A binder for this site on the intracellular domain of the Oscillibacter magnesium transporter MgtE had to grip a largely helical surface where alanines and a proline lie among glutamines and glutamates. It needed to cover small nonpolar groups without leaving their polar neighbours unpaired. All the structures and binding effects described here came from computational prediction, not laboratory testing.

Target: MDDKTRQTINQLNQDPATVQRLLTSQDGRRLVEMMTQANGGAAMQQAAMSAMRGDSARITQMINQLMQSPEGAALVERINQATQK

Starting antibody Fv: VH: EVQLQESGPSLVKPSQTLSLTCSVTGDSITNDYWSWIRKFPGNKLEYMGYILRSGKTKYHPSLKSRISITRDTSKNQYYLQLNSVTTEDTATYYCARGGLDYWGQGTSVTVSS VL: DIVLTQSPATLSVTPGDSVSLSCRASQSVYKSLHWYQQKSHESPRLLIKYASKLFSGIPSRFSGSGSGTDFTLSINSVETEDFGMYFCQQSKKGPLTFGGGTKLEIK

Modelled complex:
Amino acid sequence: MDDKTRQTINQLNQDPATVQRLLTSQDGRRLVEMMTQANGGAAMQQAAMSAMRGDSARITQMINQLMQSPEGAALVERINQATQK
Amino acid sequence: EVQLQESGPSLVKPSQTLSLTCSVTGDSITNDYWSWIRKFPGNKLEYMGYILRSGKTKYHPSLKSRISITRDTSKNQYYLQLNSVTTEDTATYYCARGGLDYWGQGTSVTVSS
Amino acid sequence: DIVLTQSPATLSVTPGDSVSLSCRASQSVYKSLHWYQQKSHESPRLLIKYASKLFSGIPSRFSGSGSGTDFTLSINSVETEDFGMYFCQQSKKGPLTFGGGTKLEIK
């Protein structure tokens, strides 16, 4: 996982307002959809709940797997750019 | 409407470098990621690699030592370079946008001595 | 590498028949399986993304199903324009791989 993606995950862990804006954005909805299609809804829900409790290990693993595809890598890159100032 | 067109030599000698150009119209190549795919005789498809909006690339592991994908955003083109070709690189080469929703027409390349 | 095995290799049918094409993955790809059509002398055409999502502009006689390792492309009432090659492709794990294809031909 590259440094920009790790930095974005850390920023989102600390900023609920940015998380909400991401989740309502087109790219954020697409990310959730792709992760669900790659992992299944139950696994995605468990990973999201763990992240809300401060344990982002499963979400990070799922993002690493998603980045194995060009569509996933491109989407993560767009999200990283949108979350940086 | 987005259109892609491959161009380059149809015949390349073994050990030479194959160089192909994908010219894109109807969209800016900075708006998406772009792929190269090839189809061997016998209808076997291989996903060769891609270039992201940032210019970062990723390649099929079997090609990693001899493939390069680059771009020129001012010409709205991206490129395939495949070094040290053999007859096993004979294929039809396609460029494609993003989620493989738009493909070029394909260009037939024969590697022969 | 994830190997995709398509069967049958060739399927001969009469227009109006309904058919199913199989794609089996060597390990689970969940829903990250896509279908393409390639007619003679044409470029591949995306039909279905993520196992079952029909791509824009594709006729509703095409449908996809499956999850994990076993996937099916179904064509309800084959039309003359449907003859050609069909490929599955997985995007779960690199390197990205395609199946060997199924040729749909007129009987």

Numbering is sequential along each chain. Binder residues carry a heavy-chain or light-chain label, and unlabelled residues are the target's. The starting design was the first running best.

The first trial paired heavy-chain L52Y, in CDR-H2, with light-chain Y50S, in CDR-L2. The leucine had rested on Ala73, Ala74 and Glu77, while the tyrosine lay against Gln37 and hydrogen-bonded to Glu71. The variant was predicted to perform far worse than the running best. No reliable pose emerged, but crowding at one site and lost coverage at the other were both plausible.

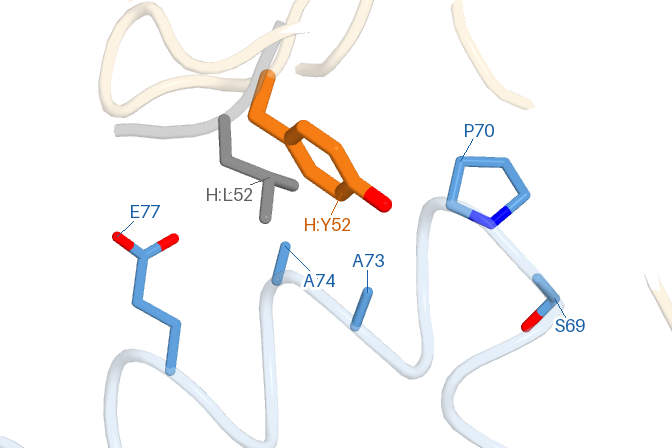
Heavy-chain L52Y near Ala73, Ala74 and Glu77, with the old side chain gray, the new one orange and target residues blue. The close-ups each come from a single predicted structure, whose polar contacts are dashed; the discussion ignores those that don't recur across predictions.

Next came heavy-chain L52F and S54E, changing the same leucine and a serine that had hydrogen-bonded to Glu77 through both backbone and side chain. Predicted binding was much looser. The complex could not be modelled confidently, though a carboxylate placed beside Glu77 would be expected to repel it.

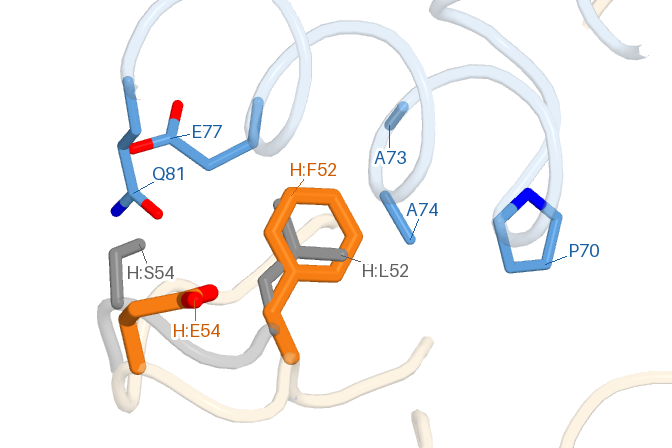
Heavy-chain L52F and S54E near Ala73, Ala74 and Glu77.

Heavy-chain L52M and S54A revisited those positions, together with light-chain S91Q, whose CDR-L3 serine had only grazed Ser69. Binding was expected to fall sharply, and the pose was again uncertain. Alanine lacks the hydroxyl that bonded to Glu77, but any of the three substitutions could have been responsible.

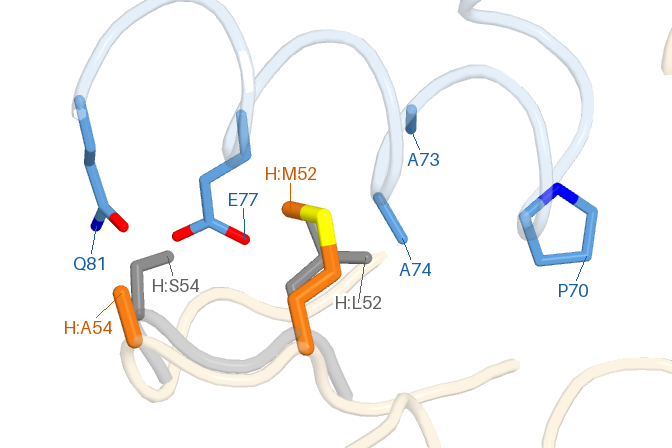
Heavy-chain L52M and S54A near Ala73, Ala74 and Glu77.

Heavy-chain Y50R and S54N replaced a CDR-H2 tyrosine covering Pro70 and Ala73, plus the serine bonded to Glu77. This variant performed far worse in the prediction, with no dependable placement. Aromatic rings sit well against proline, so a charged, flexible arginine was probably a poor substitute.

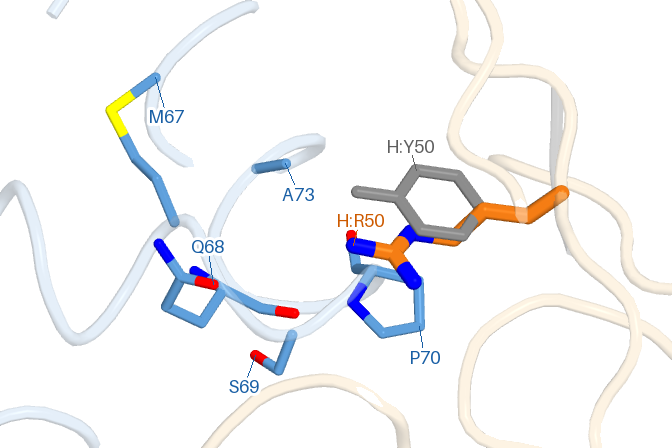
Heavy-chain Y50R near Pro70 and Ala73, overlaid on the earlier pose.

The fifth trial combined heavy-chain Y33R with light-chain S32T. The CDR-H1 tyrosine had touched Pro70, Glu71 and Ala74 and bonded to the Glu71 backbone, while the CDR-L1 serine skimmed Gln37 and Ala38. Modelled binding was far looser. No convincing complex formed, so there was no evidence that arginine could exploit the nearby Glu71.

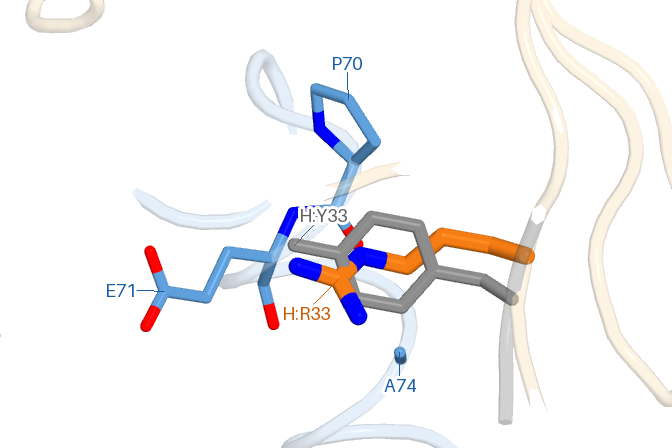
Heavy-chain Y33R near Pro70, Glu71 and Ala74.

Light-chain K31R, K53Y and S91T followed. The first lysine had packed on Gln37 with a backbone hydrogen bond, the second had formed a salt bridge with Glu33 near the like-charged Arg30, and the serine had brushed Ser69. Binding was expected to increase, making this the running best. The arginine contacted both Gln37 and Ala38 and bonded to their backbones, the new tyrosine lay on Gln37, and the threonine made only light contact. Light-chain Tyr50 gained Met34 and Ala38 but lost its Glu71 bond. Fuller coverage of this helix end and relief of repulsion may have outweighed the lost salt bridge.

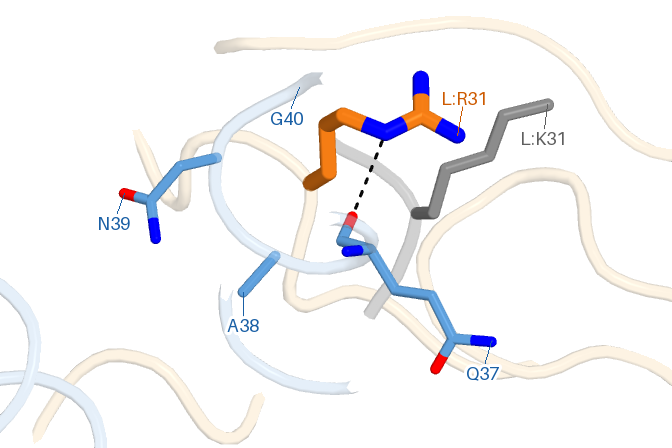
Light-chain K31R near Gln37, Ala38 and Asn39.

On that design, light-chain K49Y and Y50L removed a framework salt bridge to Glu71 and the ring covering Met34, Gln37 and Ala38. The variant was predicted to perform far worse. With no trustworthy pose, the cost of losing the charge could not be separated from that of losing the ring.

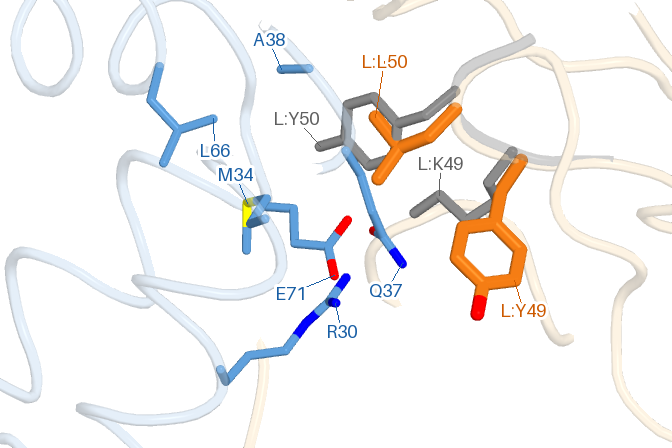
Light-chain K49Y and Y50L near Met34, Gln37 and Glu71, overlaid on the earlier pose.

Heavy-chain Y50F and light-chain Y30F each removed a hydroxyl, from tyrosines that lay on Pro70 and lightly touched Ala38 and Asn39, respectively. Predicted binding was looser than for the running best. Both phenylalanines actually packed more widely, the first adding Ser69 and Ala73 and the second covering Ala38 through Gly40. However, light-chain Arg31 shifted its bonding to Gln37 and let go of Ala38, which may have cost more.

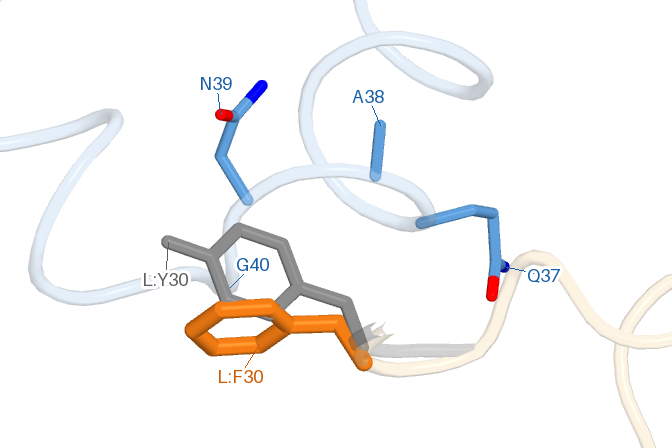
Light-chain Y30F near Ala38, Asn39 and Gly40, with the old binder overlaid on the new pose.

Heavy-chain D32E changed a residue with no steady contact, while light-chain R31N replaced the arginine holding Gln37 and Ala38. Binding was expected to decrease greatly. The glutamate stayed out of contact and the asparagine scarcely reached Gln37, while heavy-chain Tyr47 left Pro70. Losing the arginine's grip was the likeliest explanation.

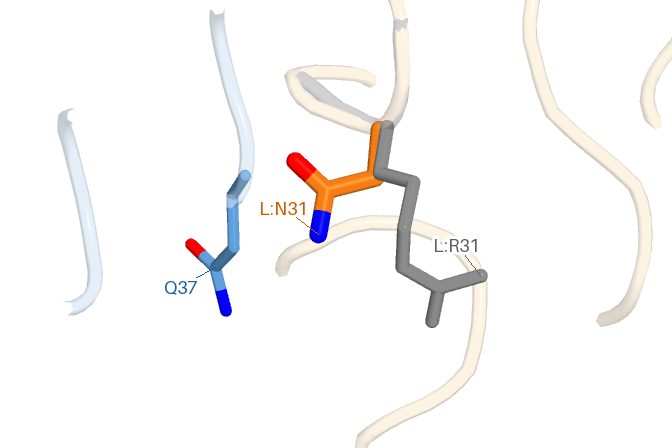
Light-chain R31N near Gln37, with the old binder overlaid on the new pose.

Light-chain R31K and T91S restored two starting residues, alongside light-chain K93N. The arginine had held Gln37 and Ala38, and the other two had made glancing contact around Gln68. The computed performance was far worse. The asparagine gained a hydrogen bond to Gln65, but the restored lysine only brushed Gln37, suggesting that positive charge alone could not replace arginine.

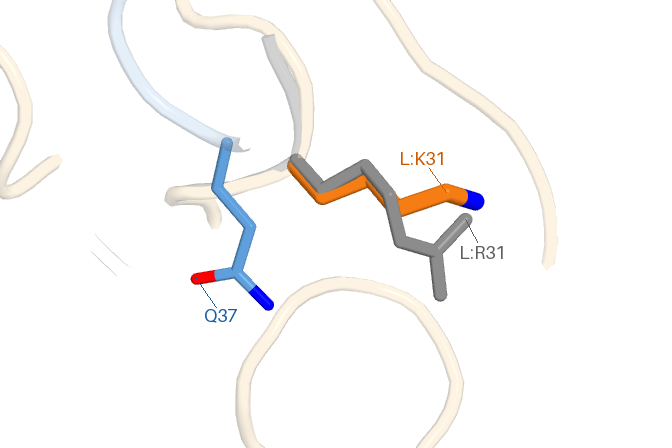
Light-chain R31K near Gln37, with the old binder overlaid on the new pose.

Light-chain S32Q and L33V altered a serine that just reached Ala38 and a leucine with no stable target contact. Predicted binding was tighter, and this became the running best. The glutamine packed on Ala38 while the valine remained away from the target. Light-chain Tyr30 now met Gln65, and light-chain Tyr50 regained its Glu71 bond. The longer side chain probably filled a gap, although the valine could have helped shape the loop.

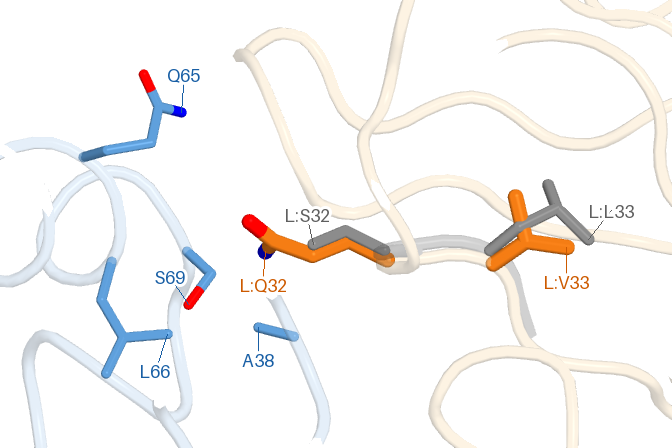
Light-chain S32Q and L33V near Ala38, Gln65 and Leu66.

The twelfth trial combined heavy-chain Y50H and L52K with light-chain Y30R. The old residues had lain on Pro70, on Ala74 and Glu77, and on Gln65, respectively. Binding was expected to drop steeply. The pose was unresolved, but more polar side chains probably suited the proline and alanine surface poorly, even with Glu77 close by.

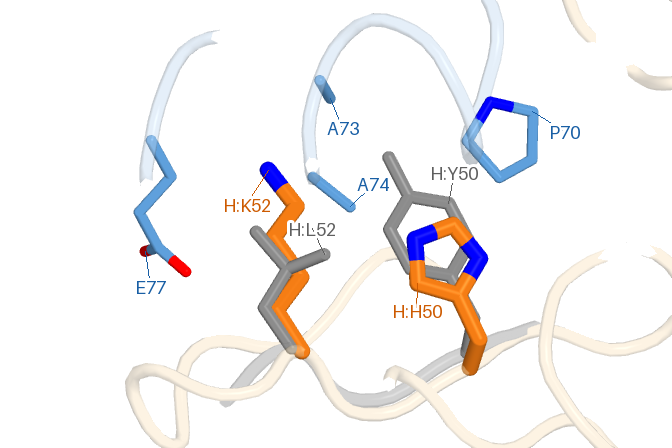
Heavy-chain Y50H and L52K near Pro70, Ala74 and Glu77, overlaid on the earlier pose.

Heavy-chain Y33G and light-chain Y30N removed two rings. The first had covered Pro70, Glu71 and Ala74 with a bond to the Glu71 backbone, and the second had rested on Gln65. The variant was predicted to outperform the running best and replaced it. The glycine made little contact, and the asparagine hydrogen-bonded to Gln65. Heavy-chain Tyr50 and Leu52 both reached Ala73, heavy-chain Lys58 bonded to Gln68, and heavy-chain Arg53 drew away from the like-charged Arg78. Removing bulk may have let the target helix settle against CDR-H2, though neither substitution was tested alone.

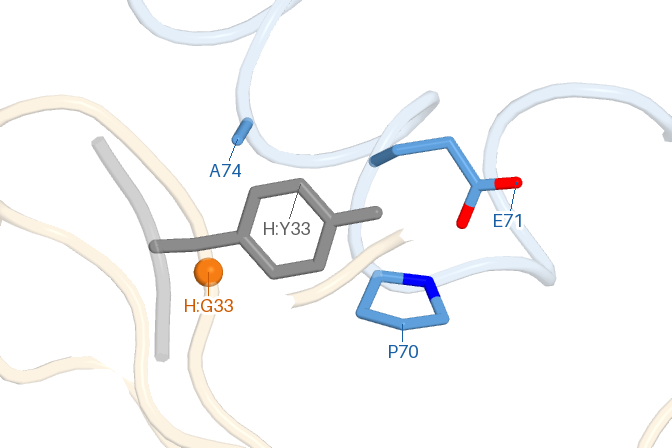
Heavy-chain Y33G near Pro70, Glu71 and Ala74.

Heavy-chain G33R and Y50R came next, with light-chain G94N. The heavy-chain glycine had grazed Pro70 and Ala74, the tyrosine had covered Pro70 and Ala73, and the light-chain glycine's backbone had bonded to Gln68. Modelled binding was much looser, without a credible pose. Two bulky cations around Pro70 were a plausible cause, consistent with the earlier arginine trials at these positions.

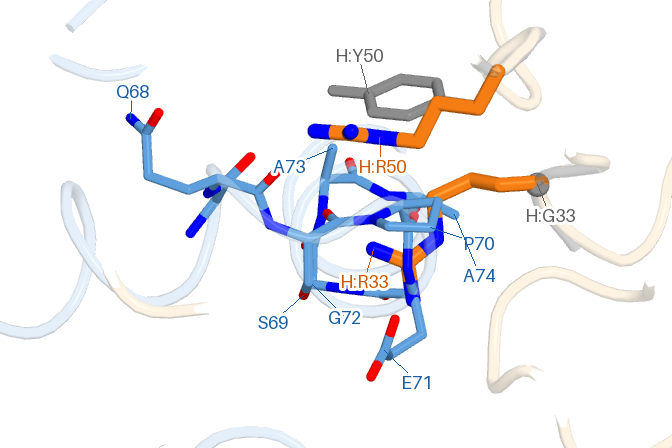
Heavy-chain G33R and Y50R near Pro70, Ala73 and Ala74, overlaid on the earlier pose.

Heavy-chain Y50H and R53S were then joined with light-chain Y50V. The heavy-chain tyrosine had covered Pro70 and Ala73, the arginine had skimmed Glu77, Arg78 and Gln81, and the light-chain tyrosine had spanned Gln37, Ala38 and Leu66. Binding was expected to decrease substantially. The serine bonded to Glu77, but the histidine kept only Pro70, the valine kept only Gln37, and light-chain Asn30 lost its Gln65 bond. The smaller side chains apparently left too much surface uncovered.

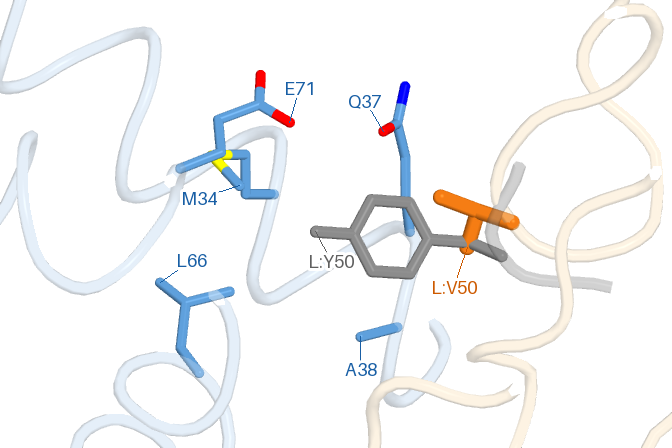
Light-chain Y50V near Gln37, Ala38 and Leu66.

Heavy-chain S54G and light-chain Y50M changed the serine bonded to Glu77 and the tyrosine spanning Gln37, Ala38 and Leu66. The variant was predicted to perform on par with the running best, which was retained. The glycine kept the backbone bond to Glu77, heavy-chain Arg53 packed against that glutamate, and the methionine held Gln37 and Ala38. Methionine's reach may have preserved coverage that serine, leucine and valine could not, although each had different accompanying substitutions.

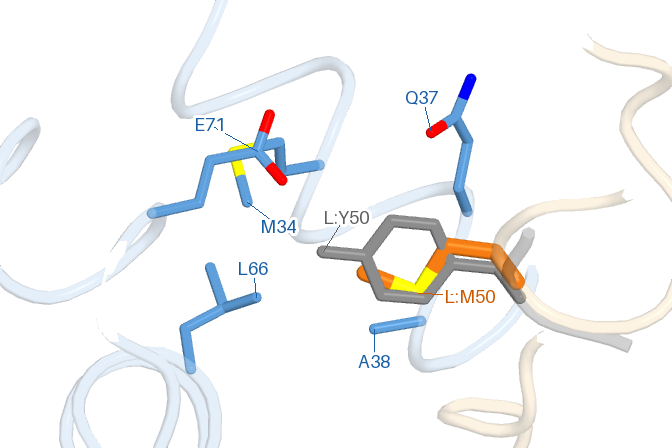
Light-chain Y50M near Gln37, Ala38 and Leu66.

The best design overall came from the thirteenth trial, carrying heavy-chain Y33G and light-chain Y30N, K31R, S32Q, L33V, K53Y and S91T. It was predicted to bind far better than the start, with a confidently modelled interface.

Final design: VH: EVQLQESGPSLVKPSQTLSLTCSVTGDSITNDGWSWIRKFPGNKLEYMGYILRSGKTKYHPSLKSRISITRDTSKNQYYLQLNSVTTEDTATYYCARGGLDYWGQGTSVTVSS VL: DIVLTQSPATLSVTPGDSVSLSCRASQSVNRQVHWYQQKSHESPRLLIKYASYLFSGIPSRFSGSGSGTDFTLSINSVETEDFGMYFCQQTKKGPLTFGGGTKLEIK

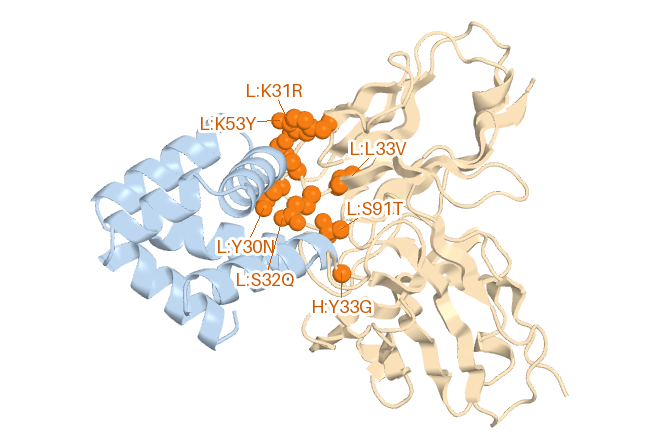
The final complex, with the target pale blue, the binder pale orange and side chains that differ from the start as orange spheres.

The predictions favored covering two patches. On Pro70, Ala73 and Ala74, that meant tyrosines at heavy-chain 47 and 50 and leucine at heavy-chain 52, with room to go small at heavy-chain 33. Around Gln37 and Ala38, it meant arginine at light-chain 31, glutamine at light-chain 32, tyrosine at light-chain 53, and tyrosine or perhaps methionine at light-chain 50.

Polar partners completed the favored interface: light-chain Lys49 for Glu71, light-chain Asn30 and Gln32 for Gln65, heavy-chain Lys58 and the light-chain Gly94 backbone for Gln68, and serine or possibly glycine at heavy-chain 54 for Glu77. The predictions argued against new positive charges over the proline and alanine patch, an acid beside Glu77, short side chains at light-chain 50, and giving up light-chain Arg31. Since every trial combined substitutions, these preferences remained inferences.